# Side-chain swaps in a minibinder against glutaredoxin-dependent peroxiredoxin

The target is glutaredoxin-dependent peroxiredoxin: MSTSPVPLPPLALTSLNGQPVSLAGFAGKPTVVNLWATWCPPCVREMPVMQQAQAANPDVNIVFVNQGEDAKAITSFLNRHSLTLRNVLLDPKRLTGAALGHSALPTTLFFDAQGKLAGTRIGELSQATLTQRLTSLRADSSQPQQLTSP

Starting binder: SREERYFKLFMEIFEGVNEEELLEYKRGYAKFAGLDNPEMKLMAKVFKKAFNKKMKQLKAEANQ

Modelled complex:
């Protein structure tokens, strides 16, 4: 069985405005990857919590990777629910879920600043749970794995 | 039941949605059809029931 931490996948996705964005490029800061879809009720219920967390935690990348939908569907949904999210990425072929081995929604993956998986939440997040996970993620990101001098 | 809870949540999501928007939800759901995950299968089953009910409501309202 694998004993290595799962890295942020080197997937090139597209932002809502059409810009290429690599998931692996979020390394350098703690990164939260949220796998979601507009038709998924627990995904919808957690969005206000995730939006507030994104605004309150600029030291953490919070990334919303939509599974299976196009920009029109996503934009219509965000407008209808009065959501203002950053880092909303398209994944119409569901490559991120496949790469990370998760097909359930919502699924939230927590990567440390080195881009290594530190935690996974399957199912809806509460504000309290998200706050605890972010605190733990910051602690993991502050532990240098290698202290090497050239 | 979990089925009844999901149905109520889907109907809440569909509140105020027109036919074009409802069809967009269906396209997104179709990408998850056939998944072997039991919870996703349950959500997909209940989505179909809620979608059909909402579409019937929209068509009835259009005939008013």

All structures and binding effects here are computed predictions, not laboratory measurements.

## p.Met40Trp

The p.Met40Trp variant is predicted to engage the target less strongly than the starting binder, which remains the template (the best design so far). In binder helix 3, Met40 rests against target Trp39 and Ala104. With tryptophan, the binder cannot be placed reliably, perhaps because a rigid ring cannot fit where flexible methionine does.

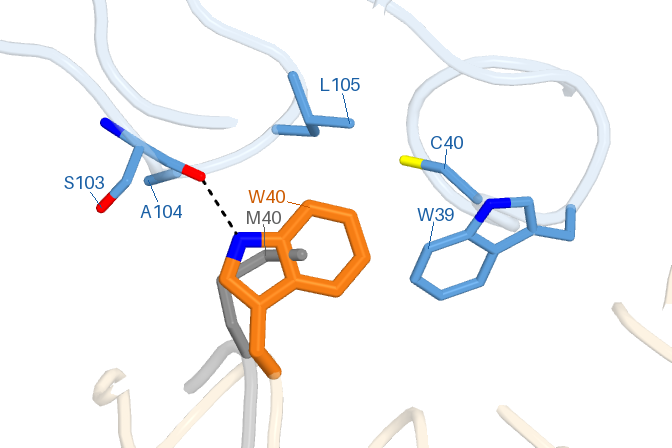
p.Met40Trp near target Trp39 and Ala104, with the old side chain gray, the new one orange and target residues blue. Dashes in these pictures mark polar contacts in a single prediction; a bond that most other predictions lack is treated as absent in the text.

## p.Arg5Tyr

For p.Arg5Tyr, the computed call on binding is neutral, so the template stays. Arg5, in binder helix 1, sits near the similarly positive target Arg45. Tyrosine replaces that pairing with packing and a hydrogen bond, but the friendlier contacts bring no clear gain.

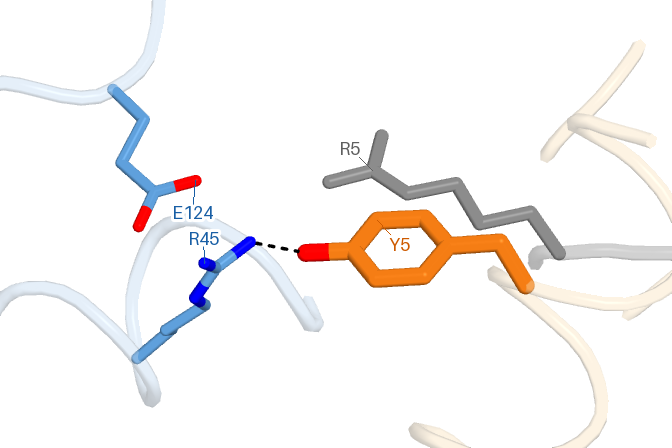
p.Arg5Tyr with target Arg45 and Glu124.

## p.Tyr25Val

With p.Tyr25Val, the modelled interaction is undermined, and the swap is dropped. From binder helix 2, Tyr25 touches target Thr38, Trp39 and Arg80 and hydrogen-bonds to the arginine. The variant has no dependable binding mode, possibly because valine is short and less comfortable in a helix.

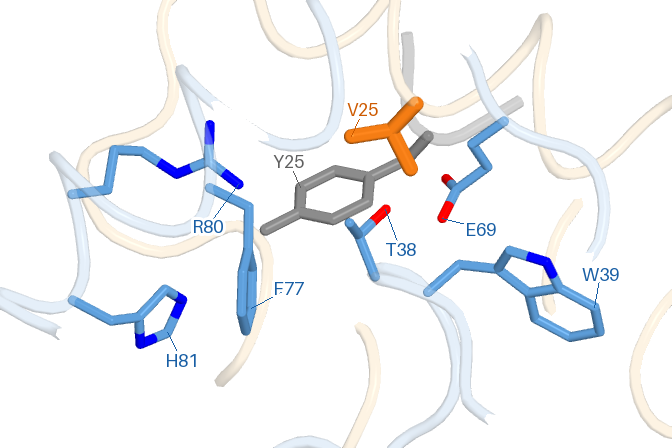
p.Tyr25Val with target Thr38, Trp39 and Arg80.

## p.Met43Ala

Per the model, p.Met43Ala probably impairs recognition of the target. Met43 in binder helix 3 lies against target Trp39, and trimming it to a methyl group leaves the docking uncertain. Lost nonpolar contact is a plausible cause, and methionine stays.

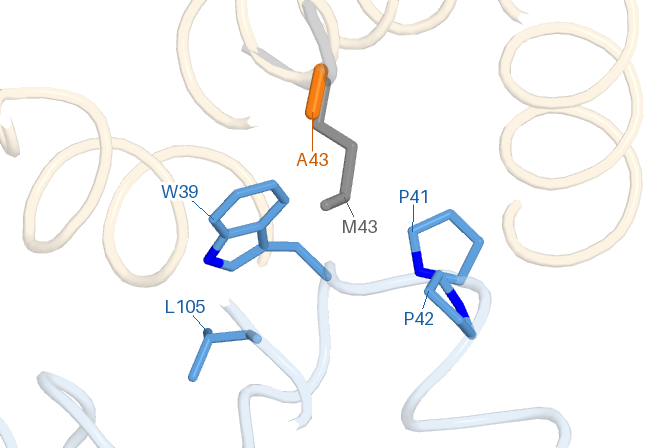
Overlay of p.Met43Ala with target Trp39, Pro41 and Pro42.

## p.Leu9Glu

The p.Leu9Glu variant is predicted to engage the target far more strongly than the template, and replaces it. Leu9 in binder helix 1 contacts target Pro41 and Arg45. Glutamate keeps both contacts and adds a salt bridge to Arg45, the likely source of the gain. Binder Lys31 also picks up a hydrogen bond to the backbone of target Pro92.

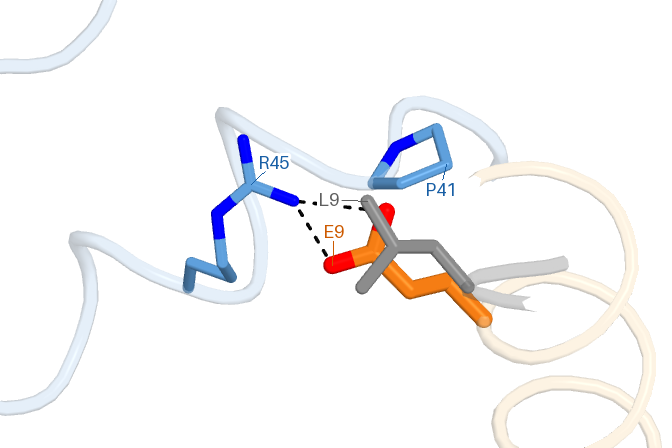
p.Leu9Glu with target Pro41 and Arg45.

## p.Ile13Trp

The predicted effect of p.Ile13Trp on binding is unfavorable, so isoleucine stays. Ile13 in binder helix 1 meets target Pro41 and Val44, and tryptophan reaches Trp39 and Cys40 as well. However, binder Tyr25 loses target Trp39, and binder Glu20 and Lys31 each lose a polar link. The bulk seems to cost more than it brings.

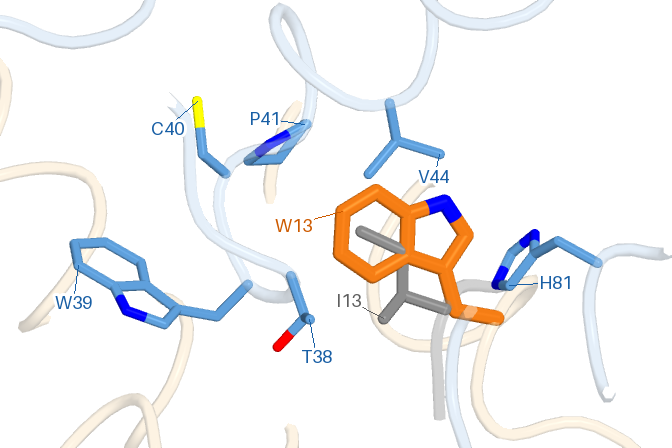
p.Ile13Trp with target Trp39, Cys40, Pro41 and Val44.

## p.Ile13Met, p.Gly28Asn and p.Met43Ala

Together, p.Ile13Met, p.Gly28Asn and p.Met43Ala severely undermine the modelled interaction, and none is kept. The binder docks differently, its residue 13 moving from target Pro41 and Val44 to Ala104 and Leu105. Binder Asn28 leans on target Trp39 where glycine made a backbone hydrogen bond, while binder Ala43 leaves target Trp39 and Pro42 and only grazes Ser103. The alanine swap already fares badly alone, but the blame cannot be divided here.

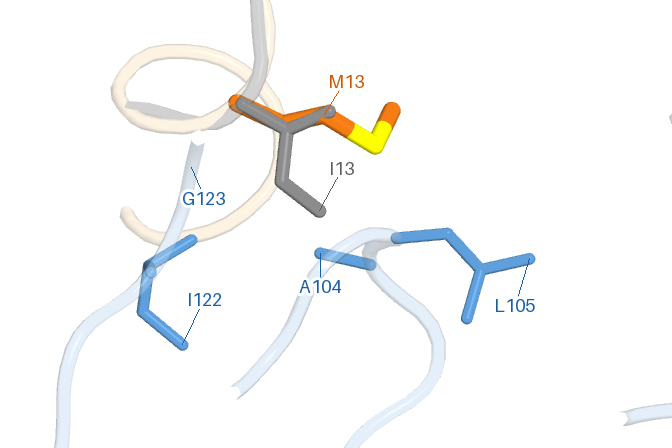
Overlay of p.Ile13Met with target Ala104 and Leu105.

## p.Tyr6Ile, p.Gly28Tyr and p.Phe32Gln

The model suggests that combining p.Tyr6Ile, p.Gly28Tyr and p.Phe32Gln greatly impairs recognition, so the template stands. Its Tyr6 touches target Pro41, its Gly28 backbone bonds to target Trp39, and its Phe32 nestles among target Trp39, Gln67, Arg94 and Leu105. The variant yields no trustworthy complex, so contacts cannot say which swap matters most.

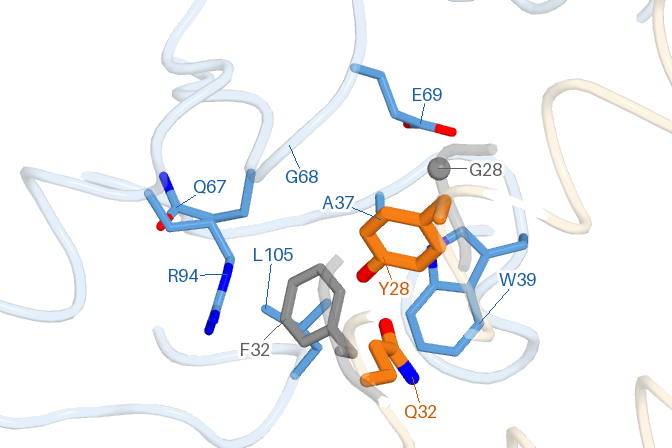
Overlay of p.Gly28Tyr and p.Phe32Gln with target Trp39, Gln67 and Arg94.

## p.Leu35Val

The p.Leu35Val variant is expected to bind far more strongly and becomes the template. Either side chain in this binder loop touches target Ser103. Binder Lys31 and Asn37 gain packing against target Arg94 and Ala104, respectively, while other contacts disappear, including binder Phe10 with target Trp39. Valine may let the loop settle closer, though the contacts hardly explain so large a gain.

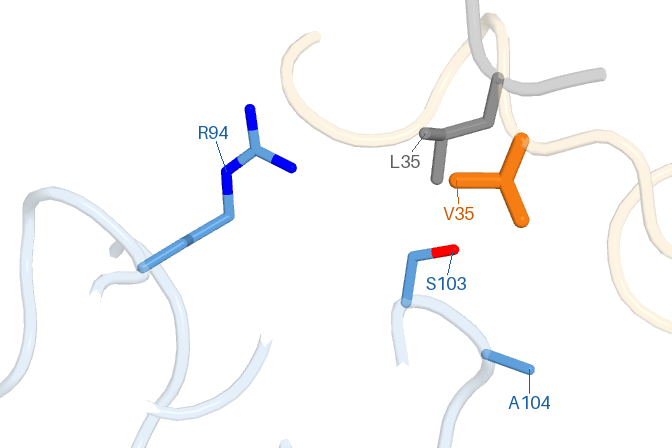
p.Leu35Val with target Arg94, Ser103 and Ala104.

## p.Phe32Ser

The computed verdict on p.Phe32Ser is unfavorable, and phenylalanine stays in binder helix 2. Serine retains target Trp39 but gives up Gln67, Arg94 and Leu105. Salt bridges gained elsewhere, to target Lys72 and Arg80, apparently cannot make up for the missing ring.

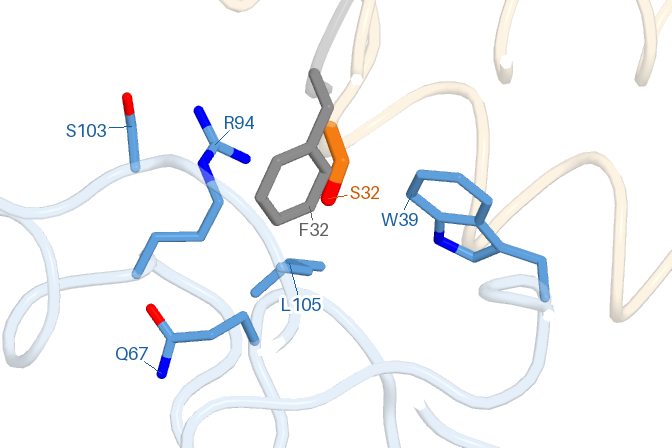
p.Phe32Ser with target Trp39, Gln67, Arg94 and Leu105.

## p.Glu9Lys

Because of p.Glu9Lys, the predicted interaction is weakened, so glutamate remains. Lysine still lies along target Pro41 and Arg45 and even reaches Val44, but the salt bridge is gone. Leucine and lysine both pack here and both trail glutamate, which points to negative charge as the useful feature.

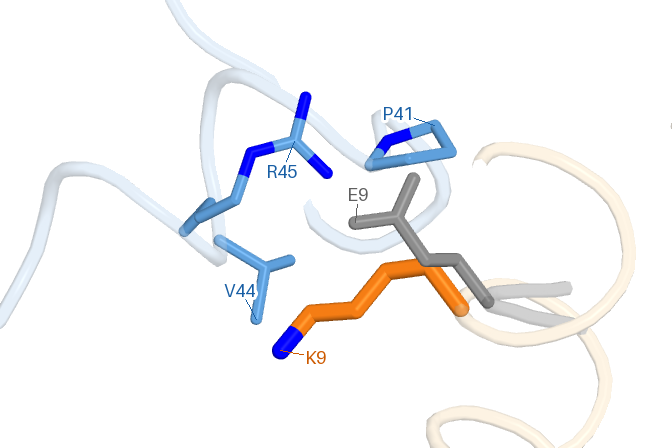
p.Glu9Lys with target Pro41, Val44 and Arg45.

## p.Tyr29Gln

Per the model, p.Tyr29Gln probably enhances recognition, and it joins the template. Both residues touch target Trp39 from binder helix 2. Binder Phe10, Val17 and Glu20 regain target Trp39, Arg80 and Lys72, respectively, while binder Tyr6 and Lys31 lose some packing. The slimmer glutamine may help the helices seat around target Trp39.

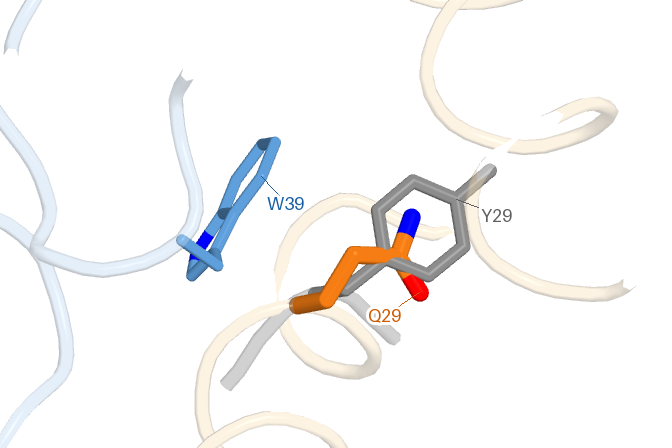
p.Tyr29Gln with target Trp39.

## p.Asn37Asp

The p.Asn37Asp variant is predicted to bind about as strongly as the template and is not adopted. Asn37 in the binder loop just brushes target Ala104. Aspartate makes fuller contact, but binder Gly28 loses its backbone hydrogen bond to target Trp39, and the changes may cancel.

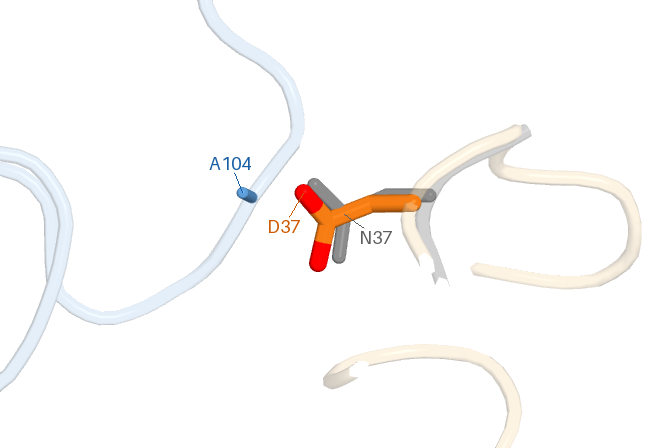
p.Asn37Asp with target Ala104.

## p.Glu9Asp, p.Phe10Tyr and p.Asn37Asp

For p.Glu9Asp, p.Phe10Tyr and p.Asn37Asp together, the computed call is neutral, leaving the template unchanged. Binder Asp9 preserves the salt bridge to target Arg45, consistent with charge mattering there. Binder Tyr10 keeps target Pro41 but loses Trp39, and binder residue 37 still only skims target Ala104.

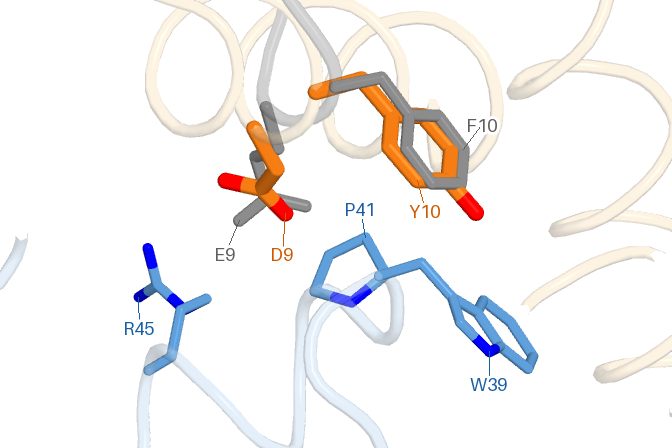
p.Glu9Asp and p.Phe10Tyr with target Trp39, Pro41 and Arg45.

## p.Glu20Leu

With p.Glu20Leu, the modelled interaction is essentially undisturbed, and the template stays. Glu20 in binder helix 2 pairs with target Lys72, whereas leucine finds no lasting partner. That salt bridge comes and goes among variants and probably contributes little.

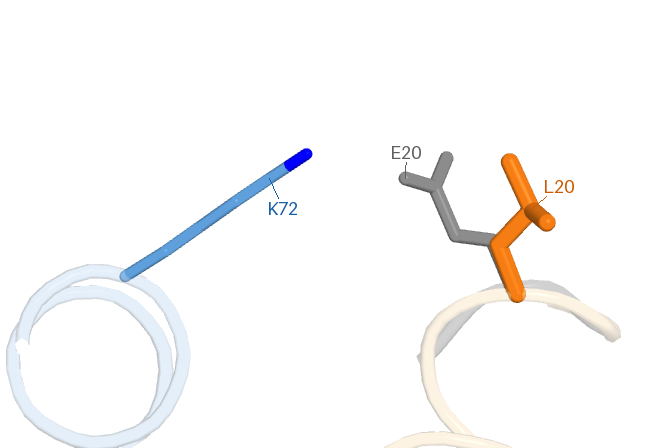
p.Glu20Leu with target Lys72.

## p.Arg5Glu

According to the model, p.Arg5Glu probably leaves recognition intact, and it is not carried forward. Glutamate removes the like-charge pairing with target Arg45 but also the packing, and forms no stable contact itself. As tyrosine is also neutral, binder position 5 looks tolerant.

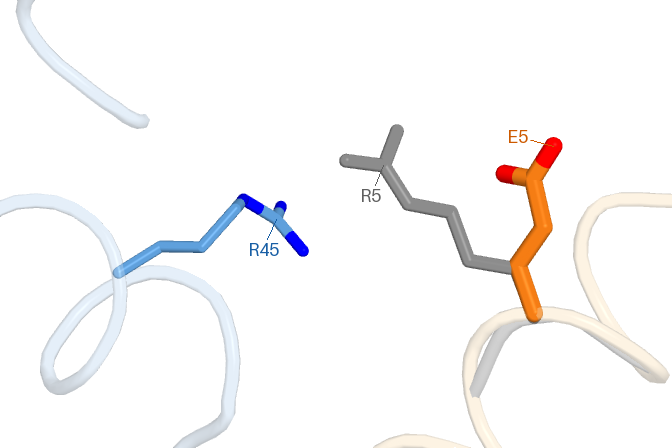
p.Arg5Glu with target Arg45.

## p.Met40Arg

The p.Met40Arg variant is predicted to engage the target far less strongly than the template and is discarded. Binder Met40 now sits against target Ala104 and Leu105, whereas arginine merely grazes Trp39. Binder Tyr6 and Phe10 lose packing too. A charged group presumably suits this nonpolar patch poorly.

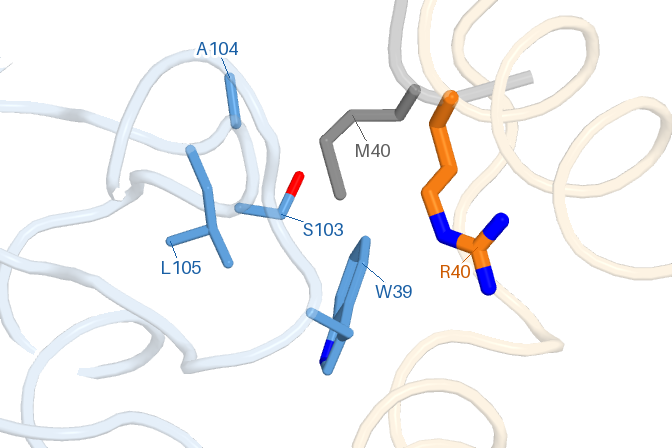
p.Met40Arg with target Trp39, Ala104 and Leu105.

## p.Phe32Arg

The predicted effect of p.Phe32Arg on binding is strongly unfavorable, so phenylalanine stays. The binder shifts to another orientation, with arginine packing only against target Trp39 and bringing its charge near target Arg94. Like serine, it loses most of the ring's contacts, and repulsion may add to the cost.

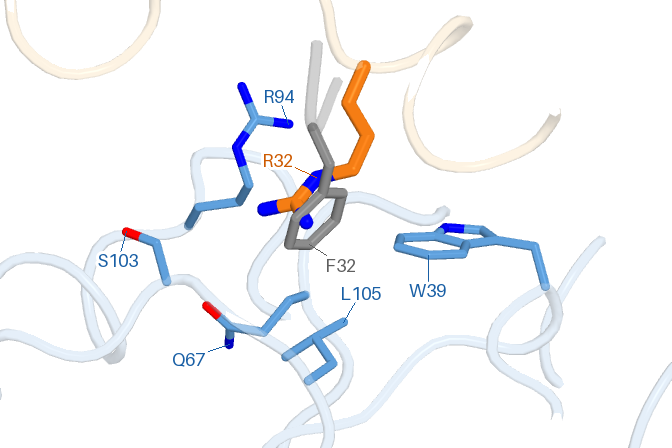
p.Phe32Arg with target Trp39, Gln67, Arg94 and Leu105.

## p.Glu24Lys, p.Tyr25Met and p.Gly28Ala

With p.Glu24Lys, p.Tyr25Met and p.Gly28Ala, the modelled interaction is reinforced, and all three swaps in binder helix 2 are kept. Reversing the charge at position 24 moves its salt bridge from target Lys72 to Asp70. Binder Met25 holds target Trp39 while releasing Thr38 and Arg80, and binder Ala28 trades the backbone hydrogen bond to target Trp39 for contact with Glu69.

No single swap can take the credit. Still, tyrosine is evidently replaceable in this setting, perhaps because methionine has the reach that valine lacks.

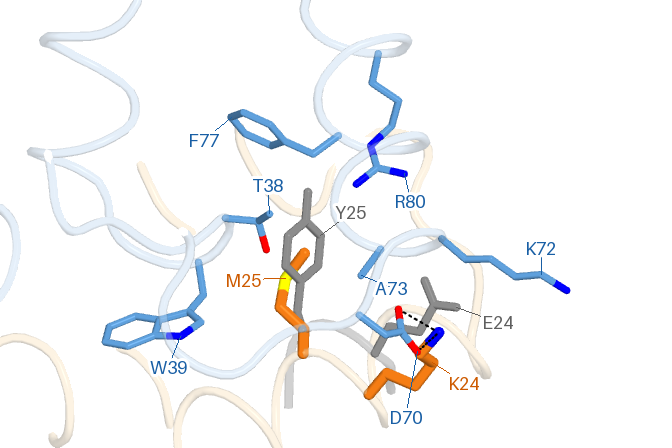
p.Tyr25Met and p.Glu24Lys with target Trp39, Asp70, Lys72 and Arg80.

## The resulting binder and what the target wants

The best design carries p.Leu9Glu, p.Glu24Lys, p.Tyr25Met, p.Gly28Ala, p.Tyr29Gln and p.Leu35Val. It is predicted to bind far better than the start, with a confidently modelled interface.

Final sequence: SREERYFKEFMEIFEGVNEEELLKMKRAQAKFAGVDNPEMKLMAKVFKKAFNKKMKQLKAEANQ

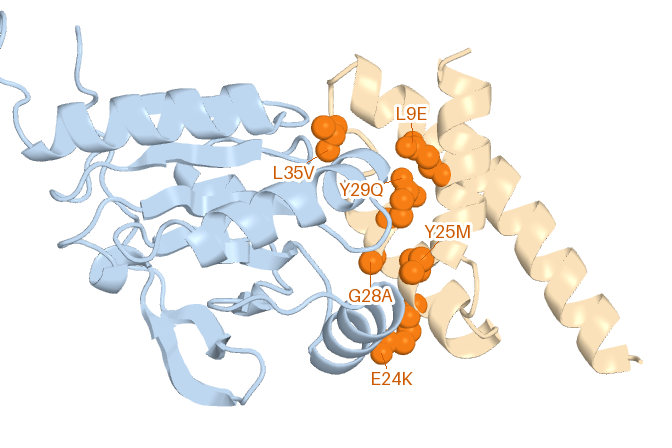
The whole complex, with the target pale blue, the binder pale orange and side chains that differ from the start as orange spheres.

The predictions favor a largely nonpolar cradle around target Trp39, Pro41, Pro42 and Leu105. On the binder, that means the aromatic ring of Phe32, flexible methionines at 40 and 43, a moderately sized hydrophobic residue at 13 and a long side chain at 25. They also favor an acid at binder position 9 facing target Arg45, valine over leucine at binder position 35, and glutamine over tyrosine at 29. Binder Lys24, Met25 and Ala28 are supported only as a set, while positions 5 and 20 appear forgiving.

In the binder, the predictions argue against tryptophan at 13 or 40, positive charge at 9, 32 or 40, and small side chains at 25, 32 or 43.